# An antibody Fv against a Rubrobacteraceae response regulatory domain

A helical tyrosine, lying among small and aliphatic side chains, marked this site on a response regulatory domain-containing protein from Rubrobacteraceae. Binding was never measured; all structures and effects below came from computational prediction.

Target sequence: MERMEADSKPRVLLANEPRSYRQAIASVLRSLRPELEVKEMEPGALDRELRRSVPQLVICSRATPAVRGTAPAWVELYTDHGPLSSVAIGKETSTVSEIDLADILLIVDRAMAR

Starting Fv: VH: QVQLQQSGPELVRPGASVKMSCKASGYTITSFRMHWVKQRPGQALEWIGMIRTASGSTTLNQKFRGKATLNVDKSSNTAYMQLSSLTSEDSAVYYCARHPLFPDYWGQGTTLTVSS VL: DIQMTQSPASLSASVGETVTITCRASENIYKLLTWYQQKQGKSPQLLVYNADLLAEGVPSRFSGSGSGTQFSLKINSLQPEDFGGYFCQHIYSYPWTFGGGTKLEVK

Heavy- and light-chain residues carry the prefixes H: and L:, and target residues carry none. Numbering is sequential along each chain rather than by an antibody scheme.

That tyrosine, Y21, initially met H:P100, H:L101 and H:F102 of CDR-H3. CDR-H1 and CDR-H2 faced loops bearing Y78, H81, E98 and D100, while the light chain followed the helix from S20 to L32. Each mutant was built from and compared with the parent sequence, the best design at that point.

## H:F32Y, H:T53D, H:L101D, H:F102V

Relative to the parent sequence, these mutations were predicted to strongly disfavor complex formation. No reliable pose emerged. H:L101 had nestled among Y21, I25, D100, L101 and I104, where an aspartate would probably bury charge beside another acid, although any of the mutations could have contributed.

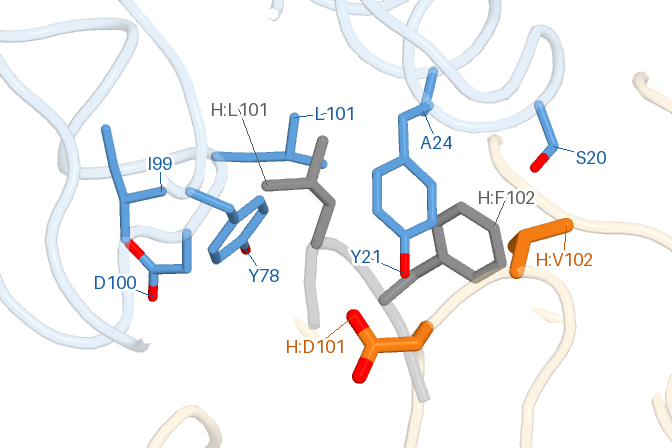
H:L101D and H:F102V overlaid on the parent pose near Y21, A24, D100 and L101, with old side chains gray, new ones orange and target residues blue. The close-ups each come from a single predicted structure, whose polar contacts are dashed; only those that persist from model to model count as bonds in the text.

## H:F32M, H:R33E, H:F102Y, H:D104E

If the binder took these mutations, its complex was expected to form far less readily. The model could not place it with confidence. H:R33 in CDR-H1 had formed salt bridges with D100 and D103, so reversing its charge plausibly turned attraction into repulsion.

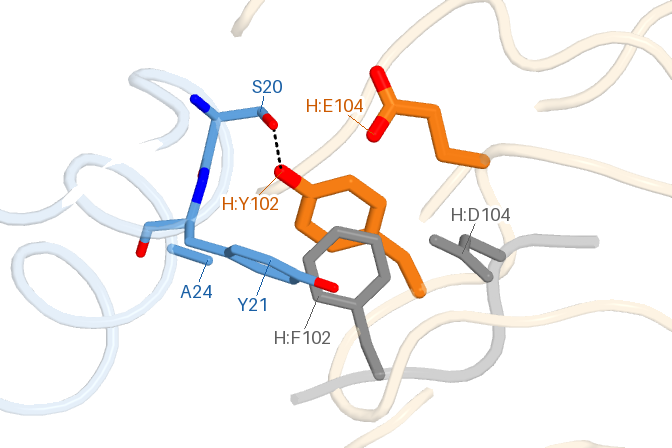
H:F102Y and H:D104E beside S20, Y21 and A24.

## H:T53S, H:F102L

Should this pair be adopted, the prediction ran, the target would be held much more weakly. The pose was uncertain. H:T53 had bonded to E98 through its backbone, which serine retains, so suspicion fell more on losing the flat H:F102 ring against S20, Y21 and A24.

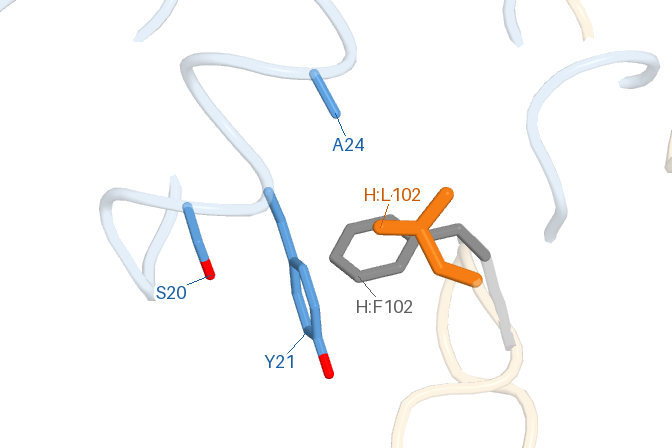
H:F102L with S20, Y21 and A24.

## H:R52Y, H:F102A

H:R52Y with H:F102A tended to worsen predicted binding sharply, leaving no trustworthy pose. Tyrosine removed a positive charge that had rested against E98, and alanine removed the ring covering the helix. Either loss could have been costly.

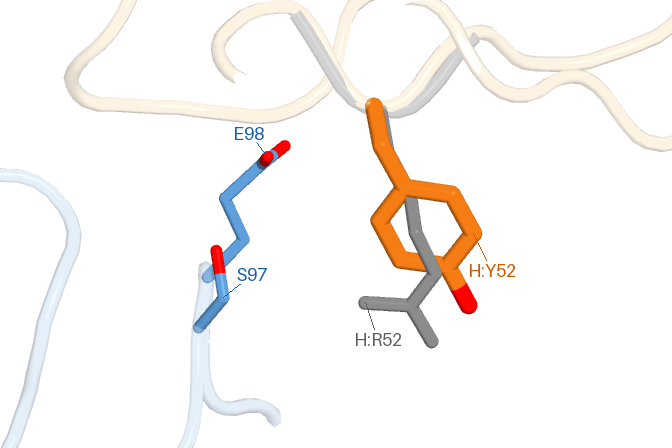
H:R52Y overlaid on the parent pose near S97 and E98.

## H:F32Y, L:L53I

Applied to the parent sequence, these mutations disfavored modelled binding. H:F32 had leaned on Y78, and L:L53 in CDR-L2 on Q23. An added hydroxyl and a shifted branch point are modest changes, and without a dependable pose the contacts could not explain the decline.

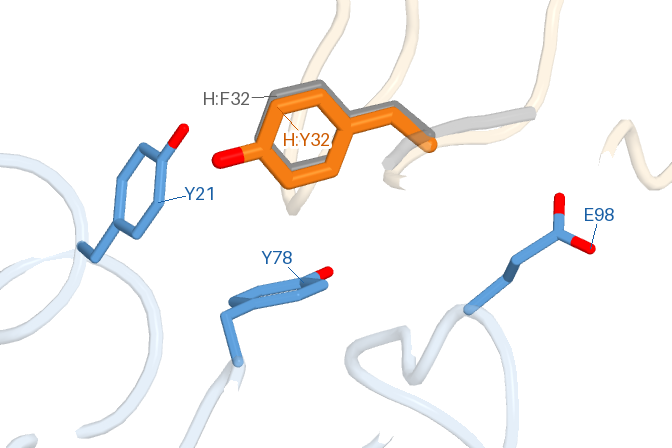
H:F32Y among Y21, Y78 and E98.

## H:A54S, L:Y30L, L:L32G, L:L53F

Relative to the parent sequence, this set seemed in the model to weigh heavily against complex formation. The binder's placement was unresolved. H:A54 had sat against P83 and L:Y30 against the target's L32, while L:L32 had grazed V28 and L101. Thinning this nonpolar cover may have hurt.

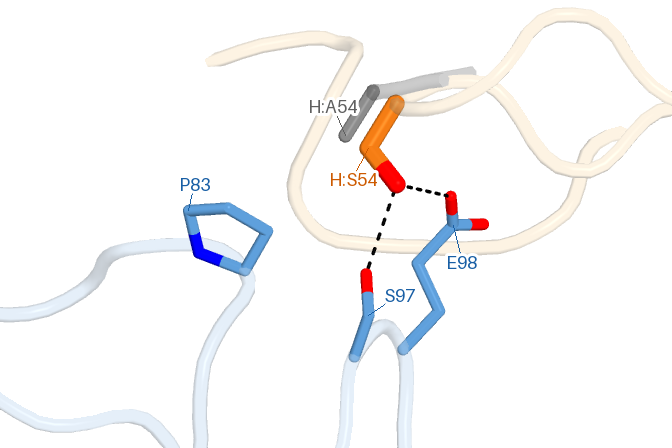
H:A54S near P83, S97 and E98.

## H:L101V, L:L53Y

With these mutations, the complex was predicted to form much less readily, and no convincing arrangement was found. Valine is hydrophobic but shorter than leucine, and perhaps fell short of I25 and I104. The bulkier residue introduced beside Q23 was an equally open explanation.

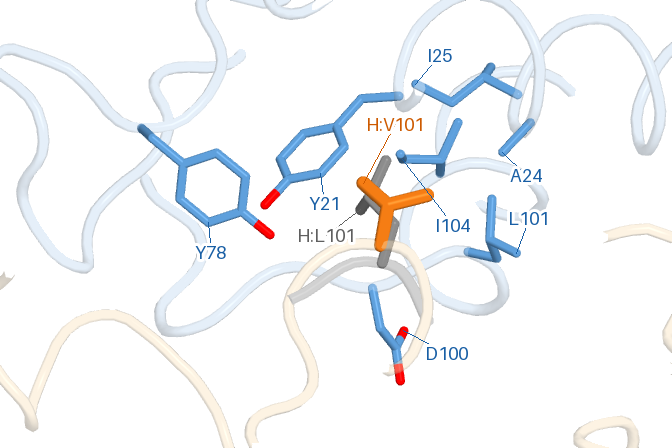
H:L101V facing Y21, I25, L101 and I104.

## H:F32W, H:I51Y, H:R52Q, L:L32Q

Were this set adopted, the expected hold on the target would be far weaker. The geometry remained doubtful. Glutamines neutralized H:R52 beside E98 and put a polar group near V28 and L101, while larger rings at H:32 and H:51 may have crowded the heavy-chain loops.

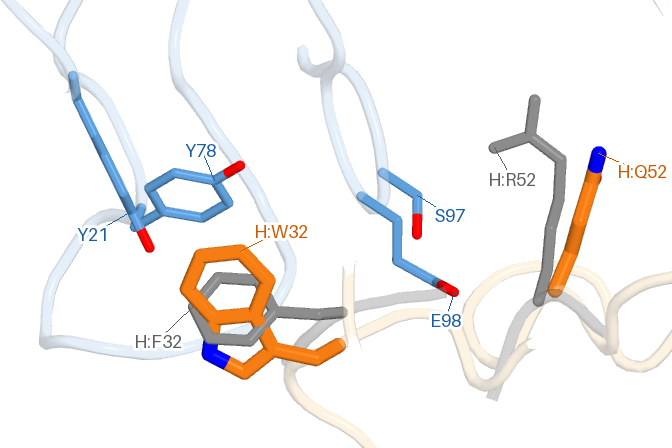
H:F32W and H:R52Q overlaid on the parent pose near Y21, Y78 and E98.

## H:T53P, H:L101Q

This pair tended to worsen computed binding greatly, with no credible docking. Proline lacks an amide hydrogen and restricts the backbone, which could have disrupted the H:T53 bond to E98. Glutamine brought a polar amide to a largely hydrophobic patch.

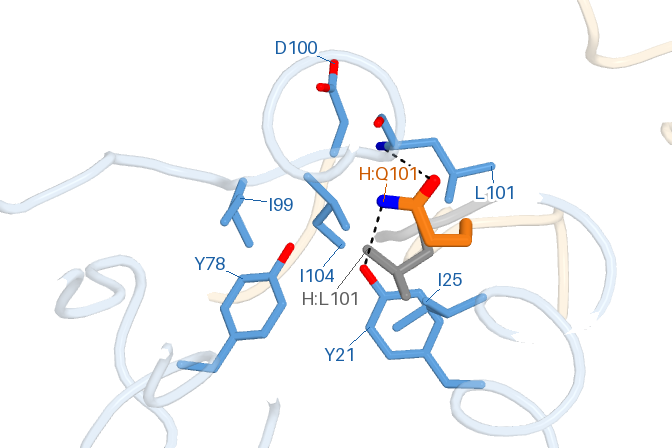
H:L101Q amid Y21, I25, D100, L101 and I104.

## H:F32L, H:T53S, H:S55T, H:R98S

Applied to the parent sequence, these mutations strongly disfavored predicted binding. No pose was secure enough to interpret. H:F32L removed the ring next to Y78, whereas H:S55 and H:R98 had only brushed E98 and Y21, respectively. Altered loop support was possible but unproven.

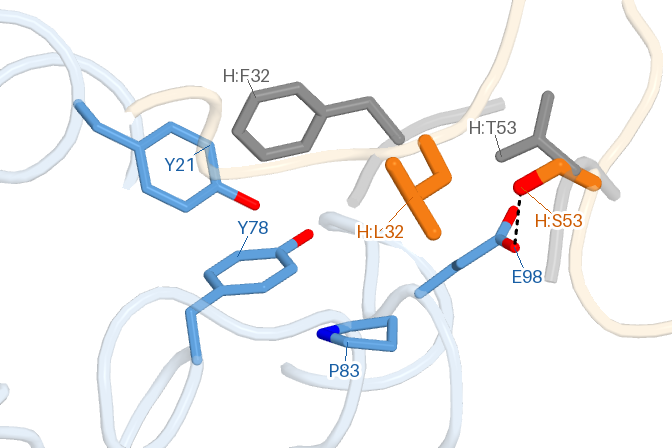
H:F32L and H:T53S near Y21, Y78, P83 and E98.

## H:P100F, L:L53I

Relative to the parent sequence, this pair was computed to disfavor complex formation severely, and the pose was ambiguous. H:P100 had lain against Y21. Because L:L53I had cost less when paired with H:F32Y, the bulky phenylalanine probably added a penalty of its own.

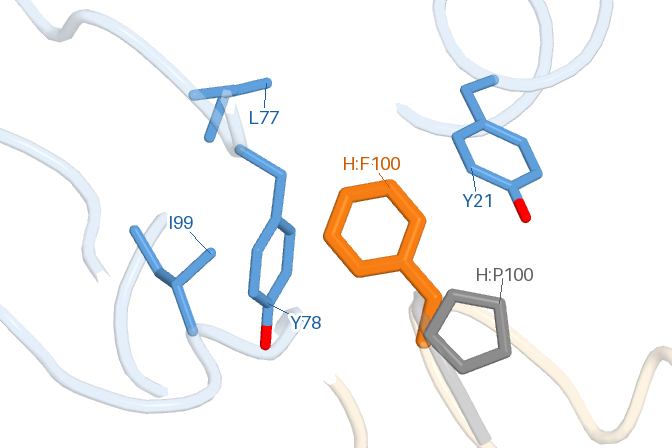
H:P100F with Y21, L77, Y78 and I99.

## H:S31T, H:R52K

If the binder underwent these mutations, the model indicated, its complex would form far more readily. H:T31 gave up serine's hydrogen bond to the H81 backbone and only skimmed the surrounding loops. H:K52 lay against E98 as arginine had, keeping the complementary charge. These contacts did not account for so large a gain. The mutant became the parent sequence.

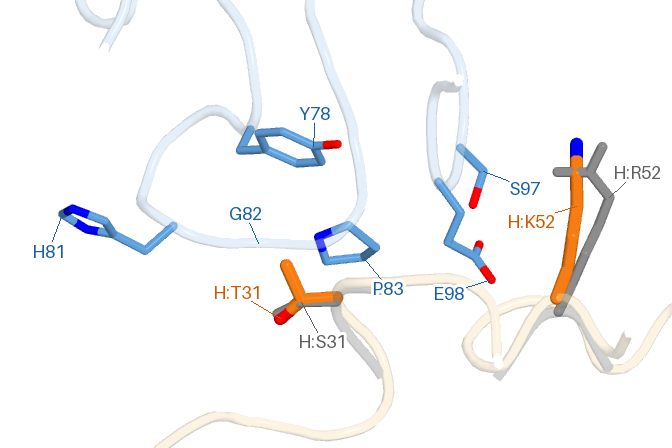
H:S31T and H:R52K near H81, G82, S97 and E98.

## H:S55N, L:N50L

Should these mutations be adopted, the target was predicted to be held more tightly. L:L50 lost asparagine's hydrogen bond to the A24 backbone but stayed against A24 and S27, where a nonpolar side chain may be cheaper to bury. H:N55 made only glancing contact with S97 and E98. Elsewhere, H:K52 gained a bond to the S97 backbone and L:Y49 lost its bond to the S20 backbone. Both mutations were carried forward.

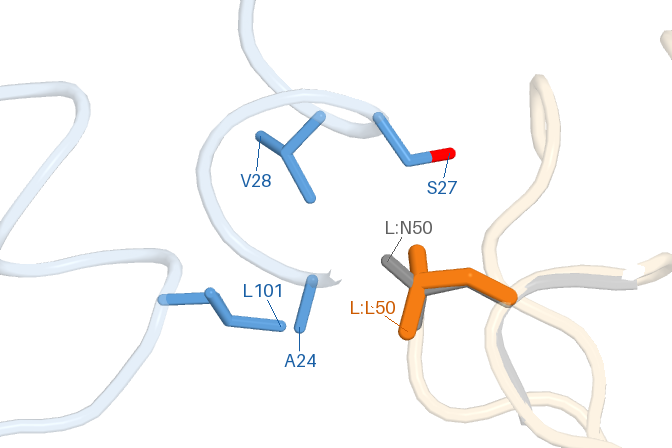
L:N50L beside A24, S27, V28 and L101.

## L:L50N, L:A55L

This reversion, combined with L:A55L, tended to worsen predicted binding. L:N50 recovered its bond to the A24 backbone and added another to S27, while H:L101 lost contact with I99. Neither residue at L:55 touched the target consistently. The result fitted a preference for leucine at L:50, though an indirect cost of L:A55L could not be excluded. The parent sequence was kept.

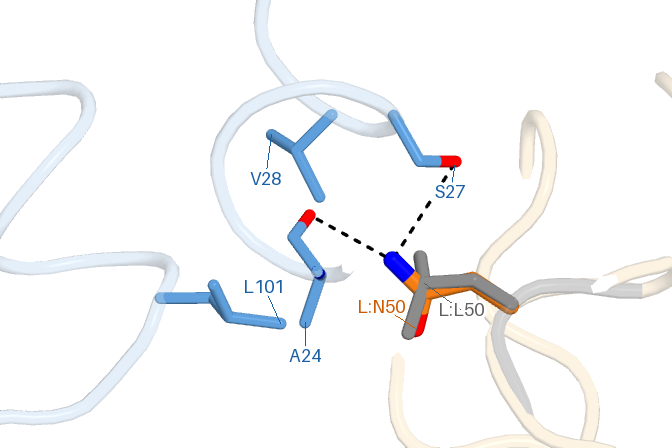
L:L50N beside A24, S27, V28 and L101.

## H:T31S, H:H99Y, H:P100R, H:L101Y

Applied to the parent sequence, these mutations favored modelled binding. H:S31 regained the H81 backbone bond and touched G82. H:Y99 lay against D100 and hydrogen-bonded to it, where histidine had hardly reached. H:R100 extended the Y21 contact to Y78, and H:Y101 kept leucine's contacts except I99.

Nearby, H:F32 shifted from Y78 to Y21, H:R98 bonded to Y21, and H:R33 traded its D103 salt bridge for one with E98. H:K52 lost its S97 bond. Fuller enclosure of Y21 and D100 may have driven the gain, but no mutation could be credited alone. All were carried forward.

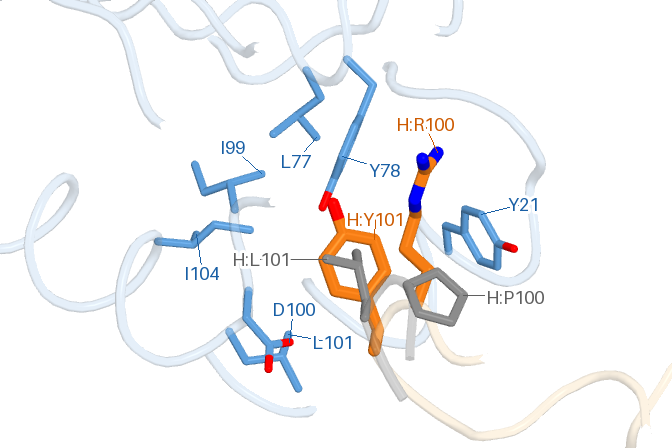
H:L101Y and H:P100R among Y21, Y78, D100, L101 and I104.

## L:K31Y, L:L53A

Relative to the parent sequence, this pair seemed to disfavor the predicted complex markedly. L:Y31 met the target's S31 as lysine had, but without its charge, and L:A53 no longer reached Q23. L:Y49 also lost A24, which H:Y101 picked up. A loosened light-chain grip on the helix was a plausible cause, and the mutant was set aside.

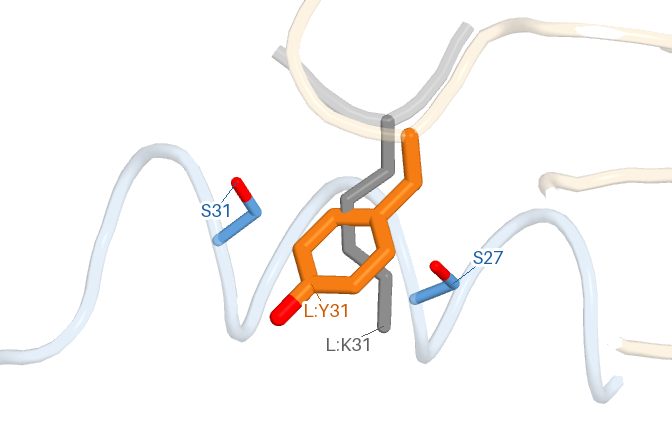
L:K31Y next to target residues S27 and S31.

## H:Y101W, L:Y49T

If the binder carried these mutations, its complex was expected to form far less readily. H:W101 kept tyrosine's contacts, added L77 and Y78, and bonded to the I99 backbone. However, framework residue L:Y49 had covered S20 and A24 and bonded to Q23, and threonine made no lasting contact.

L:K31, L:L50 and L:L53 gained contacts, while H:S31 lost its H81 bond, H:R33 its packing on D100 and H:A54 its packing on E98. The missing framework ring or a shift forced by tryptophan could have been responsible. Neither mutation was kept.

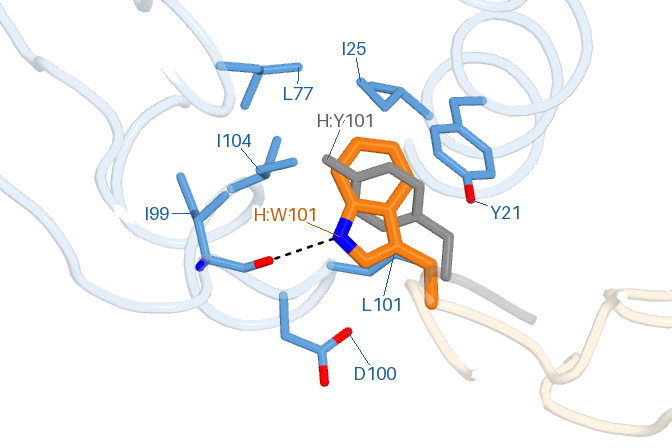
H:Y101W among Y21, I25, L77, I99 and I104.

## The resulting design

The best design was the H:T31S, H:H99Y, H:P100R, H:L101Y mutant. It differed from the start by H:R52K, H:S55N, H:H99Y, H:P100R, H:L101Y and L:N50L. Its predicted binding was far better, and its interface was confidently modelled.

Final Fv: VH: QVQLQQSGPELVRPGASVKMSCKASGYTITSFRMHWVKQRPGQALEWIGMIKTANGSTTLNQKFRGKATLNVDKSSNTAYMQLSSLTSEDSAVYYCARYRYFPDYWGQGTTLTVSS VL: DIQMTQSPASLSASVGETVTITCRASENIYKLLTWYQQKQGKSPQLLVYLADLLAEGVPSRFSGSGSGTQFSLKINSLQPEDFGGYFCQHIYSYPWTFGGGTKLEVK

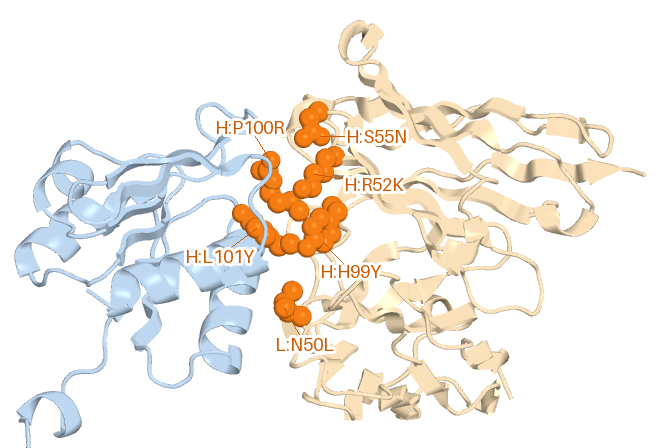
The final complex, with the target pale blue, the binder pale orange and side chains that differ from the start as orange spheres.

## What this target wants

Since mutations always came in groups, these preferences remained inferences. The predictions favored enclosing Y21 with rings at H:32 and H:102, the long arginine at H:100, and hydrogen bonds from H:R98 and H:D104. The patch formed by I25, L101 and I104 suited leucine or tyrosine at H:101.

At the acidic E98 and D100 loop, they favored positive H:R33 and H:K52, a hydrogen-bonding tyrosine at H:99, and intact backbone bonds from H:T53 and H:A54. Along the helix, they favored aromatic L:Y49, leucines at L:50 and L:53, and retention of L:Y30 and L:K31.

The changes to avoid, on these predictions, were removing positive charge near the acidic loop, placing short or strongly polar side chains at H:101, replacing H:F32, H:T53, H:F102 or L:L53, and trimming L:Y49. Extra hydrogen bonds or a larger ring did not by themselves guarantee better predicted binding.